Mutations in a minibinder against a bacterial dehydratase

The binder covered a patch on (3R)-hydroxymyristoyl-[acyl-carrier-protein] dehydratase from Gammaproteobacteria, an enzyme of fatty acid synthesis. This surface comprised one side of a helix, a short loop and the strand residues that follow it. All structures and effects on binding described here were computed rather than measured, and may be mistaken.

Target sequence: MMLPEETGRSLEHSSATFCLTLSPELFWFKGHFPQQALLPGVTQIHWAVHYATEAFALNRRFSGIDVVKFQRPLFPGESVVLTLSWDEEKGRLSFQYRCQDAIASSGRIDLCL

Starting binder, 94 residues: GPDSVQIFIWIIDRDGRLMYINIQPNEEGAVAWGRERIRNLTDEERREIEEINVQVMGPDGRKVKRTITVNPGMTREEIIAEIERAIRELLREQ

Structure prediction before any mutation:
Amino acid sequence: MMLPEETGRSLEHSSATFCLTLSPELFWFKGHFPQQALLPGVTQIHWAVHYATEAFALNRRFSGIDVVKFQRPLFPGESVVLTLSWDEEKGRLSFQYRCQDAIASSGRIDLCL
Amino acid sequence: GPDSVQIFIWIIDRDGRLMYINIQPNEEGAVAWGRERIRNLTDEERREIEEINVQVMGPDGRKVKRTITVNPGMTREEIIAEIERAIRELLREQ
């Protein structure tokens, strides 16, 4: 299982929200880490780009990371809300993962032509 | 975030799509990841790669980046050497 369970979505012109459940069966928890499973930060970036590409019908190149912050680990079984915002003029994807009404991670990704 | 360096390495295919990405807090981790990732590419993945990017971001948010264009004739060991060079050079610039 490479992607979370999607339990809802809301799509707008330049923003999208995805309600996701982090199944304990997700591949990304295996070996990360043996004493306490948590979702890798790079997986969160990969998913943000994956969902944004679908939501905004993007045909763009991954060209840079402007900023990424990981403030709270995400654990197996948790429900998260992924919020995405696309700035076409700047070629910039903003993402935020929230869990229990607190920010777990956020970032801005450059996607160029 | 912590007062530390973040080393990003990402690999994109011919369409600019993200194939792999990793974040490491130090040179040793970044070098190790790069070696393992490249050595374990399938032949199909090796043919699909267009670029490998290395970005170092300091604790103040300053970032420096190096792009490695992957040519069909490059061996995996040559690609690894370019990644390691990029990591060291960018860390020096921070």

At the outset, binder Phe8, Trp10, Leu18, Ile21 and Ile23 lay against a largely hydrophobic area formed by target Val42, Ile45 and His46 on the helix and Phe62, Ile65 and Phe70 beyond it. Binder Gly16, Gln55 and Lys65 hydrogen-bonded to the target backbone, while binder Glu50 and Lys63 formed salt bridges with target Arg61 and Asp66, respectively. Each trial mutated the template, meaning the best design so far, and was compared with it. All mutations refer to the binder.

Trial 1 combined p.Glu51Asp and p.Met57Val in the third strand, and predicted affinity decreased. Glu51 had grazed target Arg61, and Met57 had grazed target Ile65, Asp66 and Val67; neither shorter replacement kept a steady contact. Binder Trp10 also lost its packing on target Ile65, and binder Gly16 its backbone hydrogen bond with target Phe62. The effects of the two mutations could not be separated.

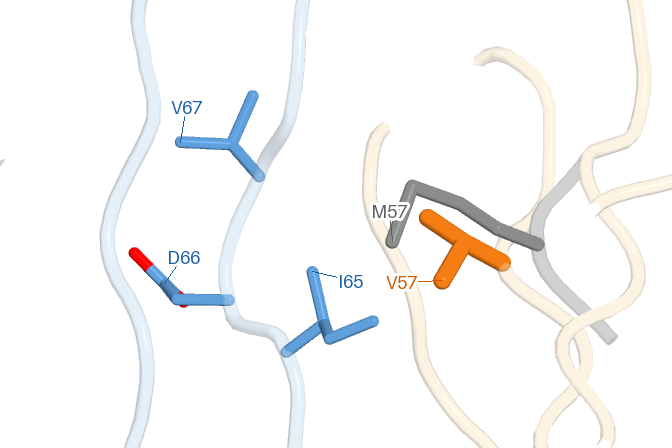
The p.Met57Val site beside target Ile65, Asp66 and Val67, with the old side chain in gray, the new one in orange and target residues in blue. Only one of the repeated predictions is pictured each time, with dashes for its possible hydrogen bonds; the text counts only contacts that most of the models share.

In trial 2, p.Leu18Ala lowered predicted affinity. From the loop between the first two strands, Leu18 had packed against target His46 and Phe62, whereas alanine reached only Phe62. Binder Ile12 gained contact with target Phe62, and binder Ile21 exchanged target Ile45 for His46. These adjustments apparently did not make up for the lost hydrophobic bulk.

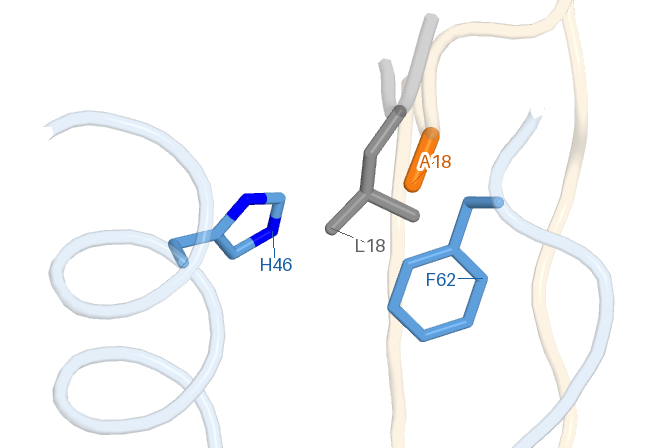
The p.Leu18Ala mutation with target His46 and Phe62.

Trial 3 paired p.Ile12Thr in the first strand with p.Glu50Asp in the third, and predicted affinity increased greatly. Ile12 had brushed target Arg61 and Phe62, and threonine brushed only Phe62. The salt bridge from Glu50 to target Arg61 gave way to a marginal contact from aspartate. However, binder Arg14 and Asp15 gained backbone hydrogen bonds to target Arg61, suggesting that the smaller side chains let their loop settle against the target. Neither mutation could be credited alone, and both entered the template.

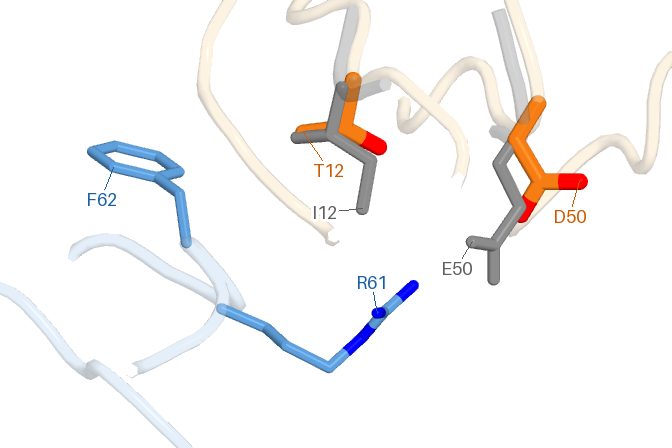
The p.Ile12Thr and p.Glu50Asp mutations near target Arg61 and Phe62.

With p.Asn26Ser in trial 4, predicted affinity was essentially unchanged. Neither residue made steady contact with the target from this loop, consistent with an exchange of small polar side chains outside the interface. The template retained Asn26.

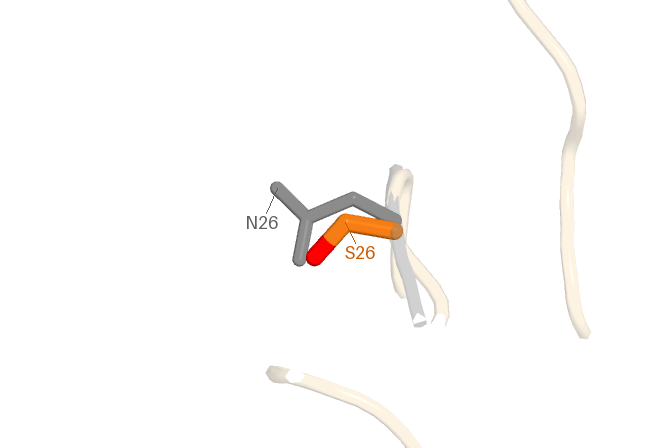
The p.Asn26Ser site, with no target residue near enough to be drawn.

Trial 5 introduced p.Leu18Arg, and predicted affinity fell sharply. Leucine had rested on target His46 and Phe62, but the variant could not be placed on the target with confidence, so its contacts were unknown. A long, charged side chain was probably a poor match for a site against these rings.

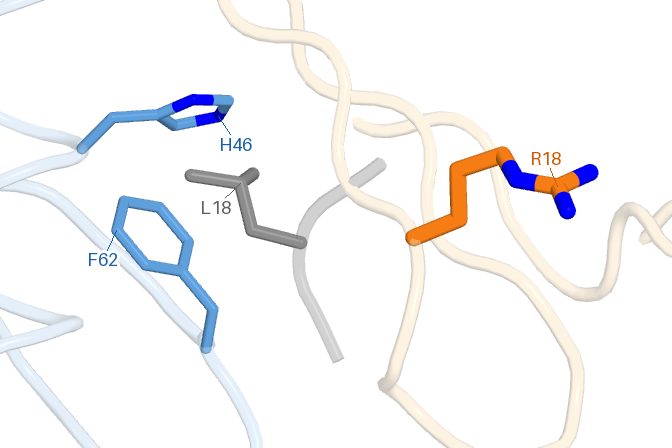
The p.Leu18Arg variant laid onto the earlier design's pose, with target His46 and Phe62.

In trial 6, p.Met57Leu left predicted affinity about where it was. Methionine's light contacts with target Ile65, Asp66 and Val67 disappeared, and leucine made no lasting ones, suggesting that they had contributed little. Met57 stayed in the template.

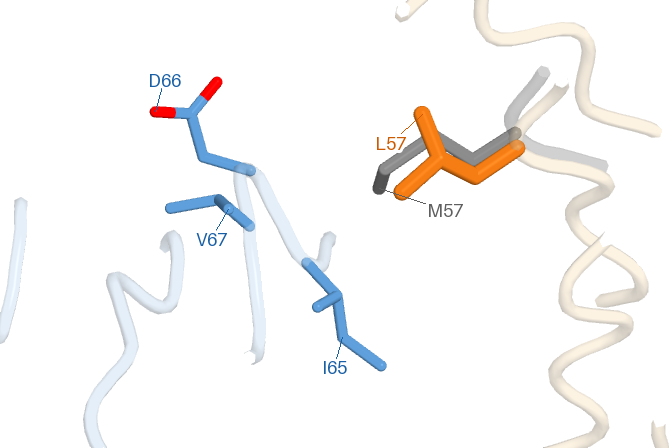
The p.Met57Leu mutation beside target Ile65, Asp66 and Val67.

The second-strand mutation p.Met19Asn, in trial 7, produced a large decrease in predicted affinity. Both side chains only skimmed target His46, although binder Lys63 stopped packing against target Asp66. The contacts hardly explained so large an effect. Methionine may have supported the binder's own fold, as asparagine is polar and generally less suited to strands.

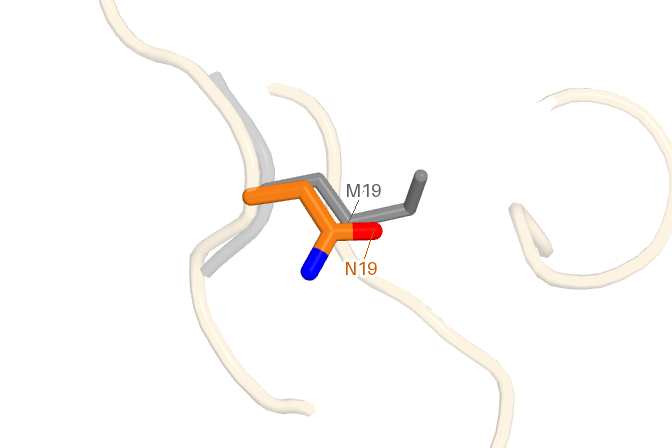
The p.Met19Asn site, shown without target residues because none was close enough.

Trial 8 tested p.Arg17Tyr, which also reduced predicted affinity steeply. Arg17, in the binder loop, had hydrogen-bonded to target Asn59, and tyrosine did the same. The contacts therefore left the decrease unexplained, though the exchange removed a positive charge and replaced a flexible chain with a rigid ring.

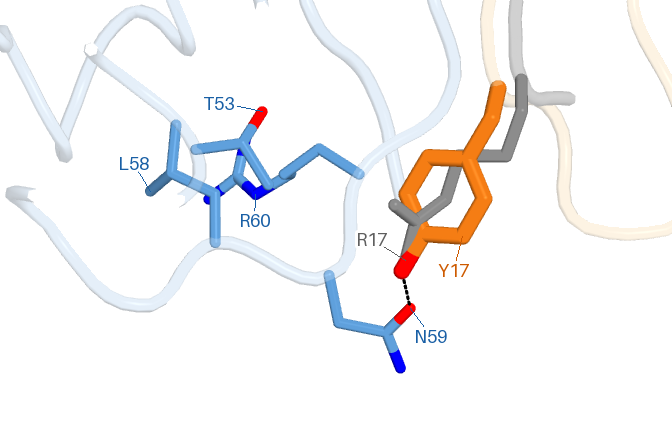
The p.Arg17Tyr mutation with target Thr53, Leu58, Asn59 and Arg60.

For p.Thr12Tyr in trial 9, predicted affinity dropped markedly. Threonine had been in glancing contact with target Phe62, and the tyrosine variant yielded no reliable model of the complex. A position that had accommodated isoleucine and threonine may have lacked room for an aromatic ring.

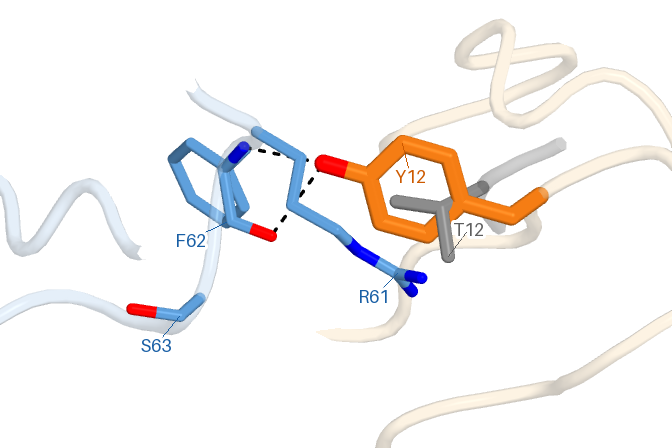
The p.Thr12Tyr mutation near target Arg61, Phe62 and Ser63.

Trial 10 placed p.Phe8Trp in the first strand, and predicted affinity increased. Phenylalanine had packed on target Ile65 alone, while tryptophan extended to Ile45 and Val68 as well. Binder Ile21 gained packing on target Ile65 and binder Lys63 a hydrogen bond to its backbone, although binder Ile23 lost target Val42 and Phe70. The broader ring probably filled the hydrophobic space between the target's helix and strand more fully. Trp8 was carried forward.

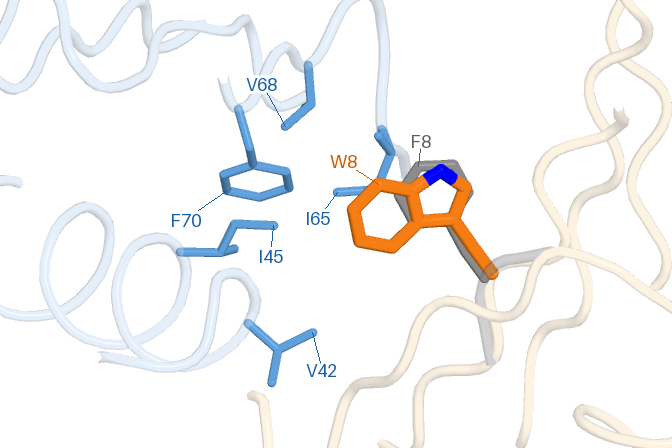
The p.Phe8Trp mutation among target Val42, Ile45, Ile65, Val68 and Phe70.

When trial 11 combined the loop mutations p.Arg14Ser and p.Leu18Tyr, predicted affinity decreased substantially. Ser14 preserved the backbone hydrogen bond to target Arg61. Tyr18 kept leucine's packing on target His46 and Phe62, adding contact with Val49 and a hydrogen bond to His46. Binder Gln6, Trp8 and Arg17 gained contacts with target Val68, Phe70 and Asn59, respectively, but binder Trp10 lost target Ser63, and binder Ile21 lost target Val42 and His46. Tyrosine may have displaced its neighbours, although losing the arginine could also have mattered. Added contacts were evidently no guarantee of improvement.

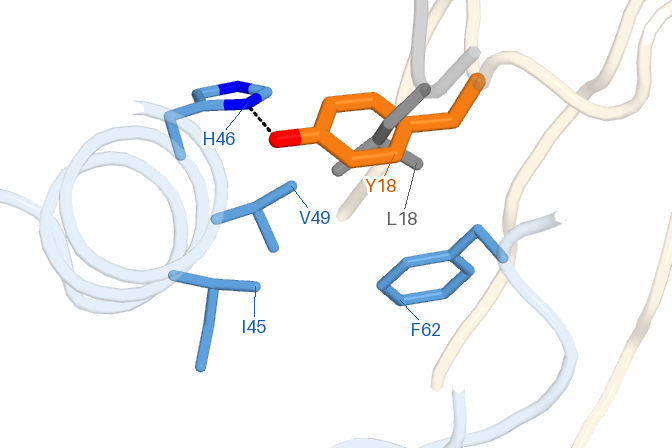
The p.Leu18Tyr site with target Ile45, His46, Val49 and Phe62.

Trial 12 brought p.Tyr20Asn and p.Ile21Gln into the second strand, with a large decrease in predicted affinity. Tyr20 had only grazed target His46, but Ile21 had packed against target Val42, Ile45, His46, Phe62 and Ile65. The variant's position on the target was uncertain. A polar amide at the centre of this hydrophobic patch was a plausible cause, though it was not tested alone.

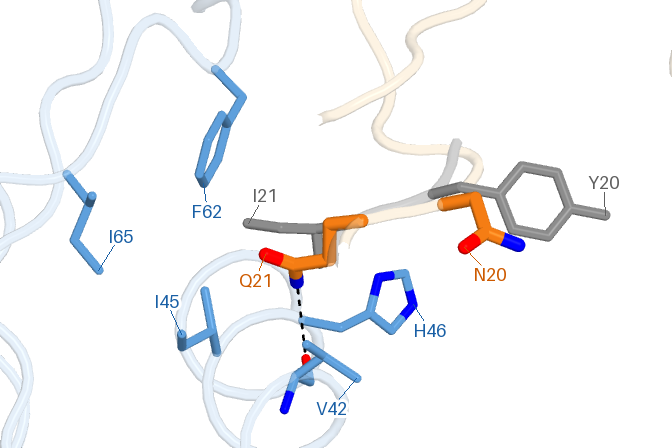
The p.Tyr20Asn and p.Ile21Gln mutations with target Val42, Ile45, His46, Phe62 and Ile65.

In trial 13, p.Gly16Asp with p.Asp50Tyr cut predicted affinity severely. Gly16 had made a backbone-to-backbone hydrogen bond with target Phe62, and Asp50 by this stage formed a salt bridge with target Arg61. No dependable bound arrangement emerged. Aspartate may have strained a loop shape that needed glycine, and tyrosine could not supply a negative charge; either could have been responsible.

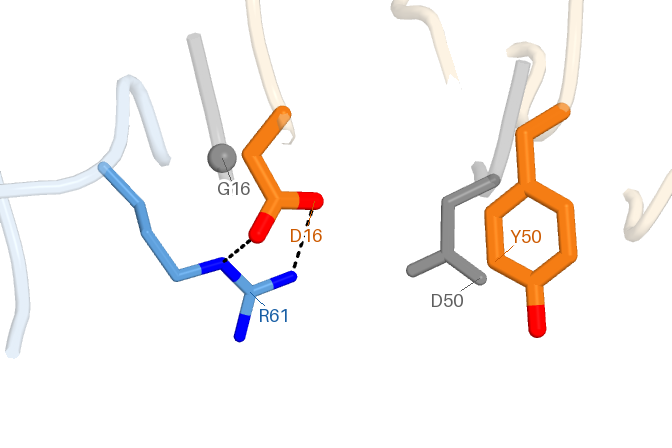
The p.Gly16Asp and p.Asp50Tyr mutations with target Arg61.

Trial 14 joined p.Leu18Val to p.Met19Ile, and predicted affinity was much reduced. The template's packing of Leu18 on target His46 and Phe62, and the faint contact of Met19 with target His46, could not be traced in the variant, whose placement was unreliable. Both replacements were hydrophobic but branched next to the backbone, so shape or reach may have been at fault.

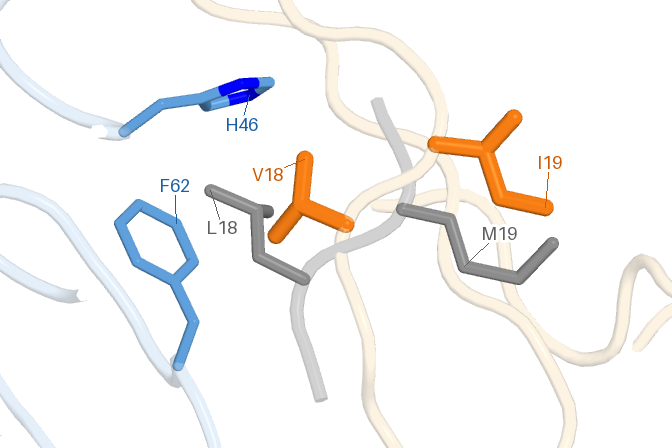
The p.Leu18Val and p.Met19Ile mutations near target His46 and Phe62.

Trial 15 made the mutation p.Met57Ile, and predicted affinity rose. Methionine had by then only brushed target Asp66, whereas isoleucine packed on target Ile65. Binder Lys63 moved its hydrogen bond from the backbone of target Ile65 to that of Asp66, and binder Ile21 lost contact with target Ile65. Isoleucine may have combined a strand-favouring shape with more reach than valine, though valine and leucine had been tried in earlier templates. Ile57 was adopted.

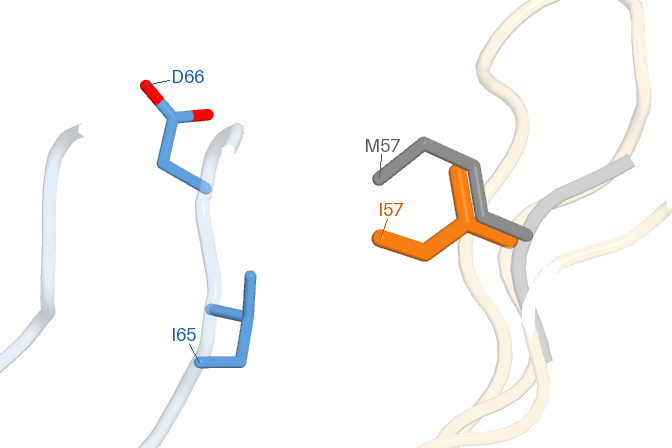
The p.Met57Ile mutation beside target Ile65 and Asp66.

In trial 16, p.Met19Ala and p.Arg46His led to a steep decrease in predicted affinity. Ala19 skimmed target His46 as methionine had, and binder position 46, in the second helix, had no steady target contact before or after. The contacts offered no explanation, but the result fitted a structural role for Met19, without excluding an effect of the helix mutation.

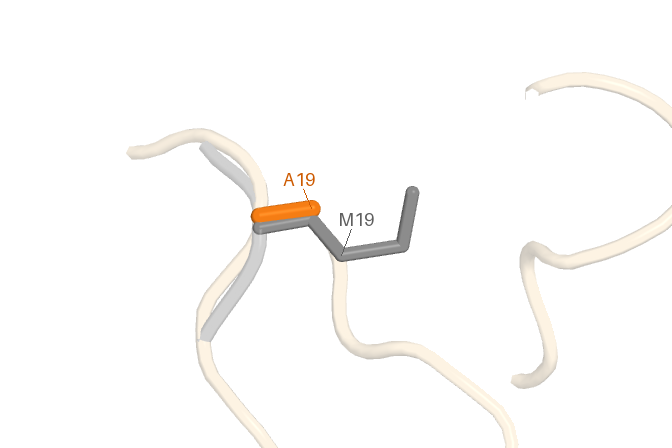
The p.Met19Ala site, with no target residue within drawing distance.

The best design came from trial 15 and carried p.Phe8Trp, p.Ile12Thr, p.Glu50Asp and p.Met57Ile. Its predicted affinity was far higher than that of the starting binder, and its interface was modelled with confidence.

Final binder: GPDSVQIWIWITDRDGRLMYINIQPNEEGAVAWGRERIRNLTDEERREIDEINVQVIGPDGRKVKRTITVNPGMTREEIIAEIERAIRELLREQ

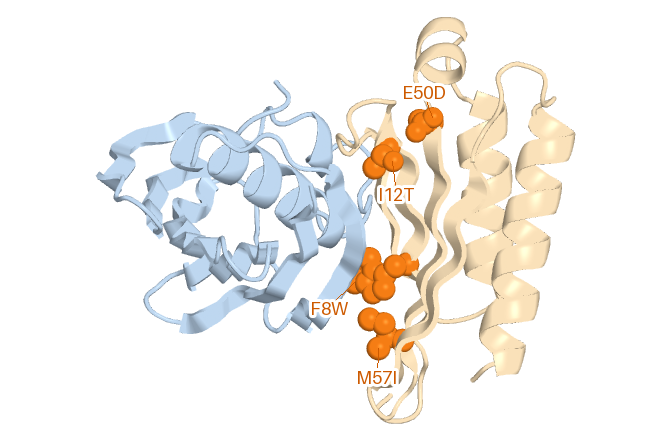
The whole final complex, with the target in pale blue, the binder in pale orange and side chains differing from the start as orange spheres.

Overall, the predictions favoured well-fitted hydrophobic side chains over the target's helix and adjoining strand. Binder Trp8 supplied a broad ring for target Ile45, Ile65 and Val68, and binder Trp10 covered target Phe62 to Gly64. Among the binder's aliphatic residues, Leu18 suited target His46 and Phe62, Ile21 suited target Ile45 and Phe62, and Ile57 suited target Ile65. Around this core, the favoured design had a small residue at binder position 12 and a loop, Arg14 to Gly16, whose backbone hydrogen-bonded to target Arg61 and Phe62. Binder Trp10, Gln55, Lys63 and Lys65 bonded to the backbone of the target strand, while binder Asp50 and Lys63 offered opposite charges to target Arg61 and Asp66.

The predictions disfavoured shrinking binder Leu18 or giving it a charge, placing tyrosine at binder position 12 or 17, and exchanging binder Met19 for asparagine. On the weaker evidence of paired mutations, they also argued against a polar residue at binder position 21 and against replacing binder Gly16 or removing the charge of binder Asp50.